Interviewer: The target is a DUF192 domain-containing protein from Candidatus Colwellbacteria, possibly just one domain of it: MKEIELYLKNRRLTVELADTLPRKAKGLMFRKKLESGKGMLFVFKKNQSIPIWMFGMRIPIDIIWINSAKEVVHIERDVEPCTSMHCPIMKSQTPSQYVLEVNAGLSNELGLTINELVSFNLI

The starting design is a 67-residue minibinder: NIEEEIEALMGNGEDALSVVFDLLEYDLEKFAEVLQRLERRAENNEMARFFYRFFKSLYDENIEELQ

A model of the two together, with the target as the first chain:
Amino acid sequence: MKEIELYLKNRRLTVELADTLPRKAKGLMFRKKLESGKGMLFVFKKNQSIPIWMFGMRIPIDIIWINSAKEVVHIERDVEPCTSMHCPIMKSQTPSQYVLEVNAGLSNELGLTINELVSFNLI
Amino acid sequence: NIEEEIEALMGNGEDALSVVFDLLEYDLEKFAEVLQRLERRAENNEMARFFYRFFKSLYDENIEELQ
């Protein structure tokens, strides 16, 4: 799995890249834990409406939508796994090109807010 | 035995489901076989119907992206 470094405010994270359709579809499903400082960055080709759900998840997470200028546009905090076949869909009202998933609570710990710049480089 | 694979999806699901996602990335022919078997069970099994519809949409979208 390809990984890159990403800075969320002053916190350095090592995130897995979900940049293909199969990897984006699977995401973090079935993971029983996400190590401290780890996460997943979903990469799309353009700014768009990105639907996210919690089907197949085993841990709670924070979900962070990021636009093409690498600014945070929407945050869902402490999102619980979905244990049924009828899972809610979450999305940002503002277009985004990336979604960052991290352990639940990290966005609150960092005081993360809308319009914050996220630093990373895709090679 | 395909029934063992389908029952794993219908029962606990996690290991079998993870394998099916990996097939979409690494072995599209086997993924299509799983789809075909899910389709045959979908009329009489709500879980098979759910997985068929979900994975069929991924299969179709993935084929478009490969072209």

How does it sit?

Designer: Every structure and outcome here is a computer prediction, not a measurement. From the binder's second helix, Leu17 and Phe21 cover a nonpolar patch around target Phe30, while Glu14, Asp22 and Glu25 form salt bridges with target Arg58, Lys26 and Arg23. From its fourth helix, Phe50 meets target Phe55 and Met85, and Phe54 meets target Trp53.

Interviewer: The first trial edits the binder with Leu17Ile and Phe50Asn. What happens?

Designer: It is predicted to bind more weakly. Leu17 lies against target Phe30 and Phe55, and Phe50 against target Phe55 and Met85, but the variant has no reliable placement. Small, polar asparagine probably suits that greasy surface poorly, though the isoleucine may contribute.

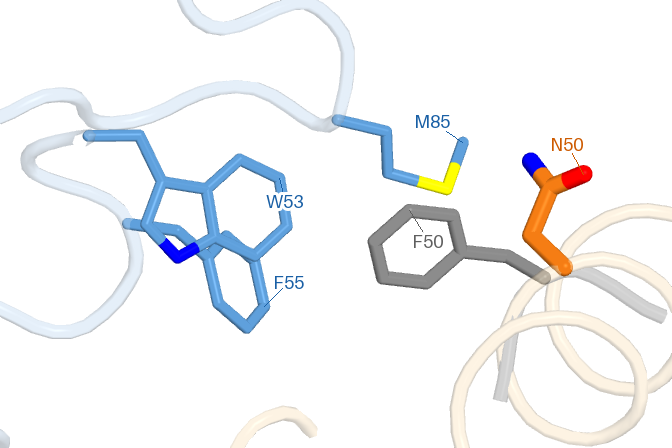
Phe50Asn, overlaid on the earlier pose near target Trp53, Phe55 and Met85, with the old side chain gray, the new one orange and target residues blue. The close-ups each come from a single predicted structure, whose polar contacts are dashed; the description keeps to bonds found in a majority of the models.

Interviewer: And Phe50His alone?

Designer: The modelled interaction gets weaker. Histidine keeps target Met85 but loses target Phe55, and binder Glu14 stops packing against target Arg58. A smaller, more polar ring seems a poor substitute here.

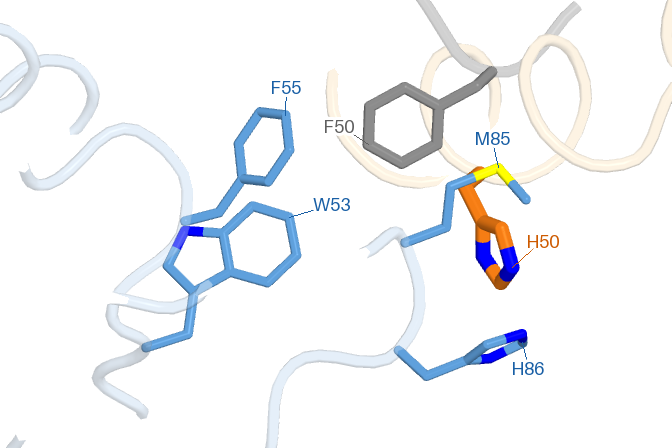
Phe50His beside target Trp53, Phe55, Met85 and His86.

Interviewer: What about Phe21Val with Phe50Leu?

Designer: Weaker binding is predicted, so the starting design stays. Binder Phe21 spans target Ala25, Lys26, Met29 and Phe30, and with both rings replaced the pose is uncertain. The replacements are hydrophobic, so size or shape may matter too.

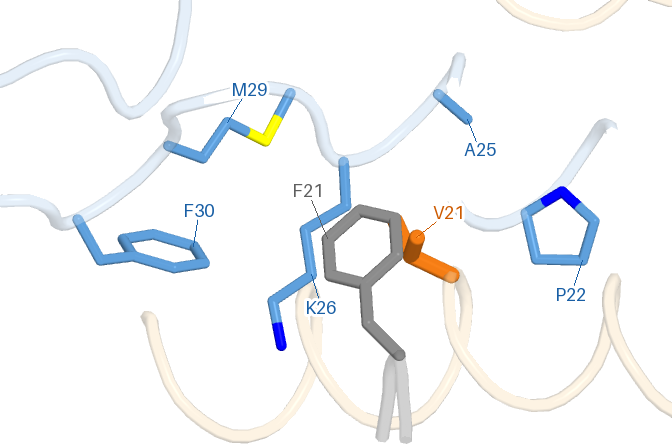
Phe21Val near target Pro22, Ala25, Lys26, Met29 and Phe30.

Interviewer: How do Phe51Tyr and Phe54Trp fare?

Designer: The pair is predicted to bind more tightly and becomes the working design. Where Phe54 reaches only target Trp53, tryptophan also reaches target Met29 and Phe55. Position 51 just grazes target Phe55 with either ring. The broader tryptophan is the likelier cause, but the edits arrive together.

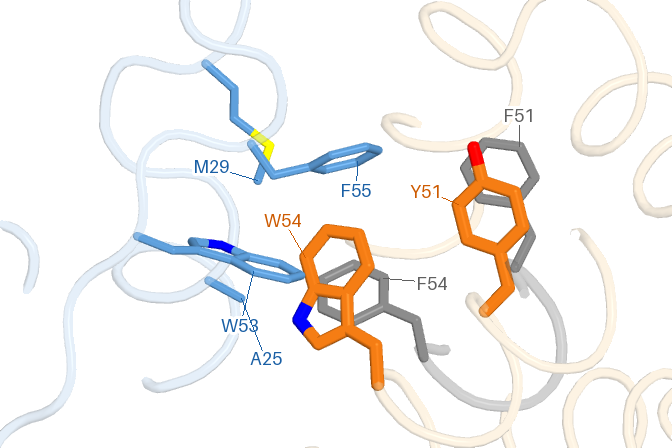
Phe54Trp and Phe51Tyr with target Ala25, Met29, Trp53 and Phe55.

Interviewer: What does Gly13Pro do?

Designer: The modelled interaction gets stronger, and the proline is kept. Glycine has no lasting contact, and proline only brushes target Phe30. Meanwhile binder Phe21 loses target Met29, Glu25 loses its salt bridge, and Asn62 loosens from target Leu21. The contacts don't explain the gain; proline may stiffen the start of the second helix.

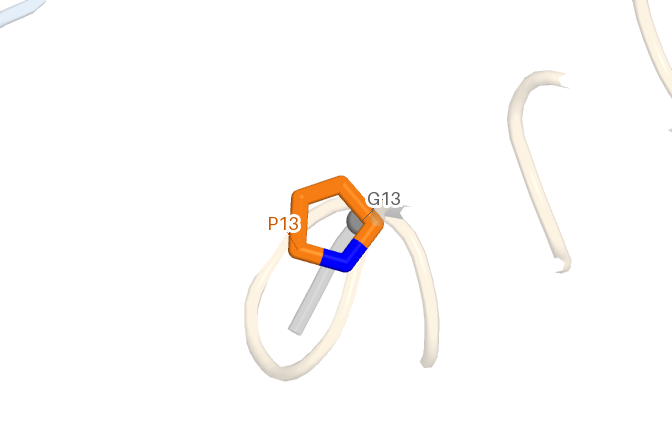
Gly13Pro, with no target residue close enough to draw.

Interviewer: Next come Ile6Val and Gln36Glu.

Designer: Predicted binding is about the same, and neither is kept. These positions, in the binder's first and third helices, make no consistent contact with the target before or after.

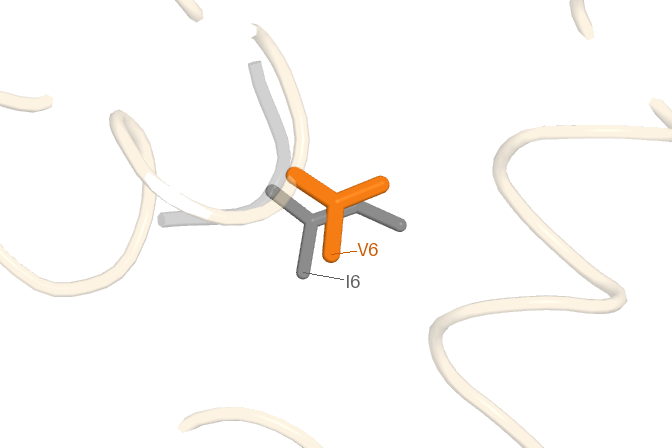
Ile6Val, with no target residue near enough to show.

Interviewer: And Glu25Ser?

Designer: That is predicted to bind more weakly. Glutamate rests against target Pro22, which the shorter serine hardly reaches. Binder Ser18 gains a hydrogen bond to target Lys26 and Asn62 regains target Leu21, apparently without compensating. Glutamate's length may be useful even without its salt bridge.

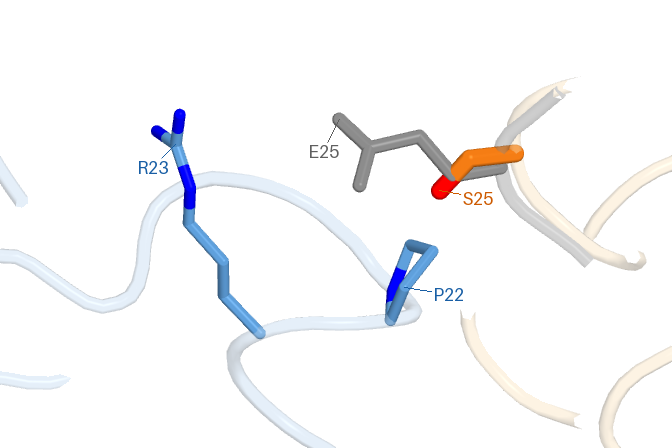
Glu25Ser beside target Pro22 and Arg23.

Interviewer: What comes of Ala8Gly, Ser18Asn and Met47Thr together?

Designer: Tighter binding is predicted, and all three join the working design. Ser18 only skims target Lys26, whereas asparagine hydrogen-bonds to it, plausibly helped by its longer reach. Thr47 keeps methionine's contact with target Met85, position 8 stays off the interface, and binder Phe21 recovers target Met29. No single edit can take the credit.

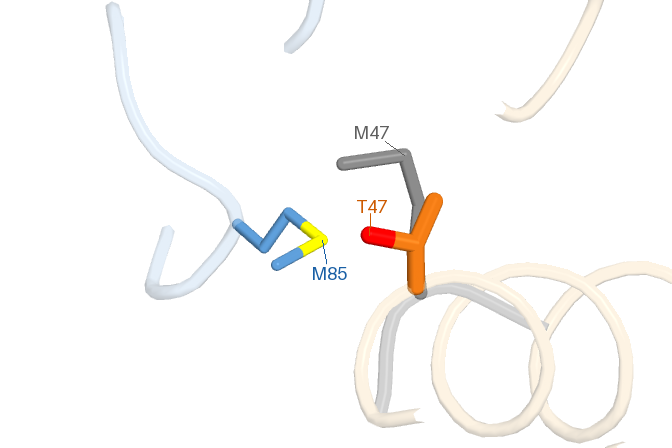
Met47Thr beside target Met85.

Interviewer: How about Phe21Tyr with Phe50Leu?

Designer: The modelled interaction gets much weaker. In the working design, Phe21 sits on target Ala25, Lys26 and Met29, and Phe50 on target Trp53, Phe55 and Met85. The variant has no dependable pose. An added hydroxyl at one site or a missing ring at the other could spoil the fit.

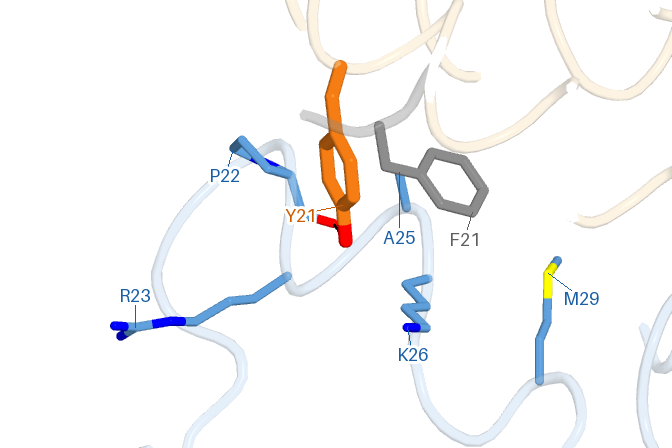
Phe21Tyr near target Pro22, Arg23, Ala25, Lys26 and Met29.

Interviewer: And Glu33Gln, Asn45Ser and Glu46Lys?

Designer: Predicted binding hardly moves, so they are dropped. Positions 33 and 45 have no regular target contact either way. Glu46 lies against target Met85 and hydrogen-bonds to target His86, while lysine merely grazes the methionine. Those contacts appear dispensable.

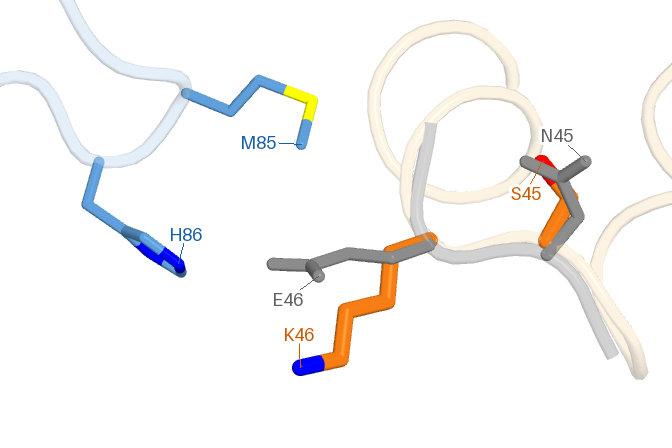
Glu46Lys and Asn45Ser with target Met85 and His86.

Interviewer: What does Trp54Ile do alone?

Designer: It is predicted to bind far more weakly. Isoleucine retains target Trp53 but loses target Met29 and Phe55. Like the original phenylalanine, it meets only one of the three, which suggests that tryptophan's breadth is what ties this patch together.

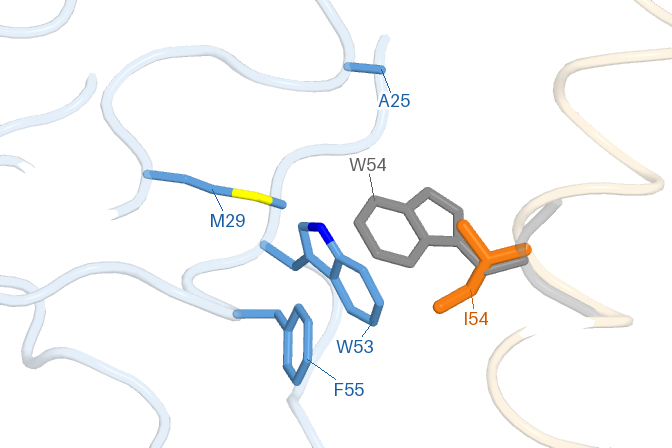
Trp54Ile with target Ala25, Met29, Trp53 and Phe55.

Interviewer: Then Glu14Ala, Phe21Met and Leu24Arg?

Designer: The modelled interaction gets far weaker, with no convincing pose. Alanine cannot form Glu14's salt bridge to target Arg58, methionine removes the flat ring at 21, and arginine puts a charge where leucine meets target Pro22. Any of these could be responsible.

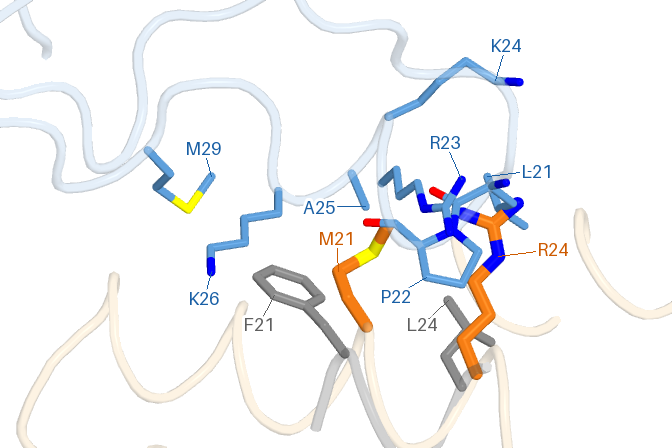
Phe21Met and Leu24Arg, overlaid on the earlier pose near target Leu21, Pro22, Arg23, Lys24, Ala25, Lys26 and Met29.

Interviewer: What about Glu14Asp with Phe21Tyr?

Designer: Much weaker binding is predicted, and the placement is unresolved. Aspartate keeps the charge but may be too short for glutamate's contacts with target Arg58 and Phe30. Tyrosine at 21 again accompanies a large loss, though never as the sole edit.

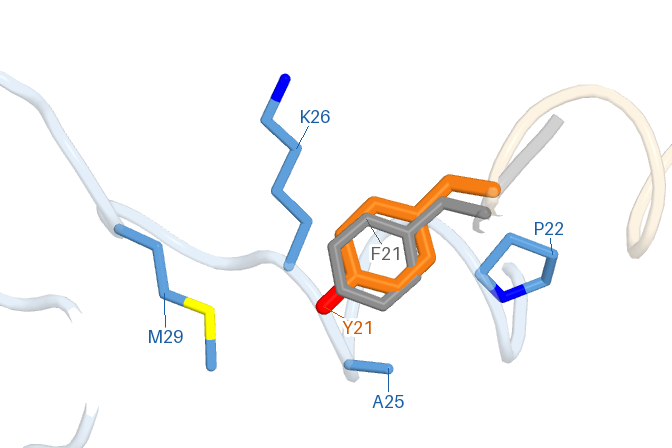
Phe21Tyr near target Pro22, Ala25, Lys26 and Met29.

Interviewer: And Phe21Gln, Asn62Ser and Glu65Asp?

Designer: This variant is predicted to bind much more weakly, and its pose can't be trusted. Asn62 and Glu65 only skim target Leu21, with Glu65 also near target Lys45. Suspicion therefore falls mainly on replacing the well-packed Phe21 with a polar amide.

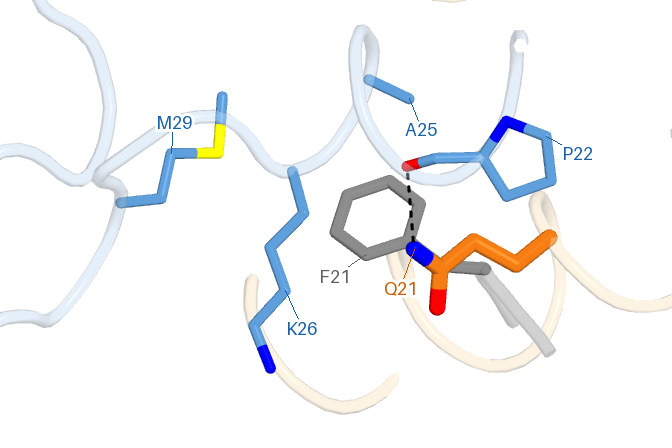
Phe21Gln near target Pro22, Ala25, Lys26 and Met29.

Interviewer: How do Glu14Ala, Leu17Arg and Phe21Leu fare?

Designer: The modelled interaction weakens sharply, leaving no clear arrangement. Glu14 and Leu17 both lean on target Phe30. The edits remove the acid that pairs with target Arg58, bring a positive charge to a nonpolar contact and shrink position 21. Their effects can't be separated.

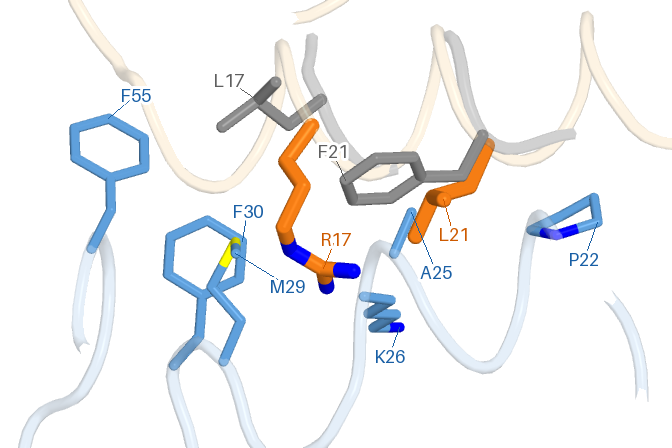
Leu17Arg and Phe21Leu, overlaid on the earlier pose near target Pro22, Ala25, Lys26, Met29, Phe30 and Phe55.

Interviewer: What of Tyr51Arg with Glu61Asp?

Designer: Predicted binding is far weaker, again without a credible pose. By now Tyr51 packs against target Phe55, while Glu61 lies along target Leu21. Swapping a ring for a flexible, charged chain could disturb the first contact, and shortening the acid could cost the second.

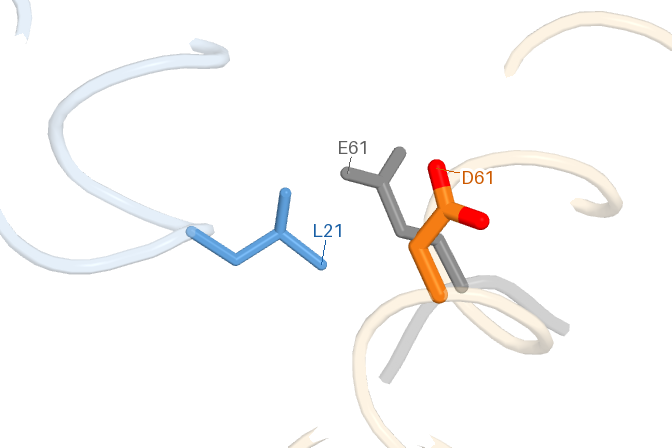
Glu61Asp beside target Leu21.

Interviewer: And the binder edits Phe55Leu and Asn62Lys?

Designer: Together they are predicted to bind more tightly, and both are carried forward. Binder position 55 has no sustained target contact either way. Lysine settles against target Leu21, which asparagine only brushes, perhaps using the nonpolar part of its long chain. Binder Phe21 loses target Met29. Neither edit is tested alone.

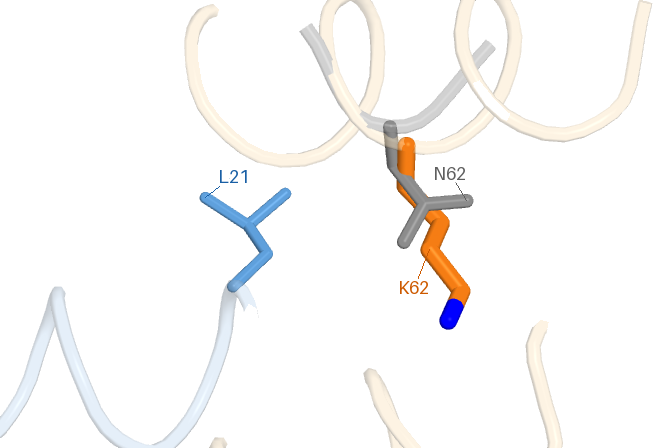
Asn62Lys beside target Leu21.

Interviewer: What happens with Arg40Glu, Glu46Pro and Lys62Met?

Designer: The modelled interaction is essentially unchanged, so the working design stands. Position 40 remains off the interface, proline gives up target Met85, and methionine adds target Pro22 to Leu21. Binder Phe21 regains target Met29 and Glu25 its salt bridge to target Arg23, while Leu24 loses target Leu21. Gains and losses may cancel.

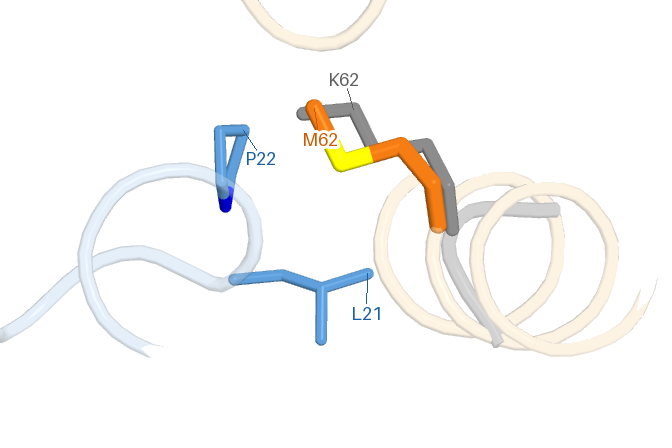
Lys62Met with target Leu21 and Pro22.

Interviewer: Which design comes out best overall?

Designer: The one carrying Ala8Gly, Gly13Pro, Ser18Asn, Met47Thr, Phe51Tyr, Phe54Trp, Phe55Leu and Asn62Lys. It is predicted to bind far more tightly than the starting design, with a confidently modelled interface. Its sequence is: NIEEEIEGLMGNPEDALNVVFDLLEYDLEKFAEVLQRLERRAENNETARFYYRWLKSLYDEKIEELQ

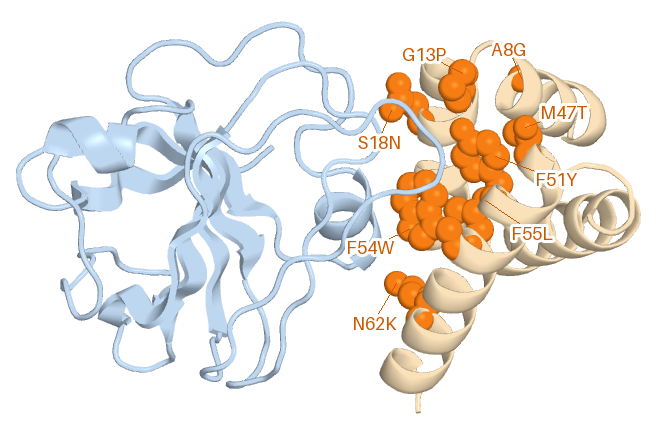
The final complex, with the target pale blue, the binder pale orange and side chains that differ from the start as orange spheres.

Interviewer: So what does this target want from a binder?

Designer: The predictions favor an aromatic centre: binder Trp54 across target Met29, Trp53 and Phe55, with Phe50 reaching target Met85, Tyr51 against target Phe55, and Phe21 on target Ala25 and Lys26. Single edits support Trp54 and Phe50 directly. Every replacement of Phe21 fares worse, but always alongside other edits.

Around that centre, they favor Leu17 on target Phe30, a long acid at 14 for target Arg58, and a hydrogen-bonding partner such as Asn18 for target Lys26. Toward target Leu21 and Pro22, side chains with enough carbon to pack seem useful, as with binder Leu24, Glu25, Glu61 and Lys62. Proline at 13 helps for less clear reasons, and position 46 looks tolerant. They argue against shrinking the central rings, shortening Glu25, or putting polar and charged groups in place of the nonpolar side chains that cover the target.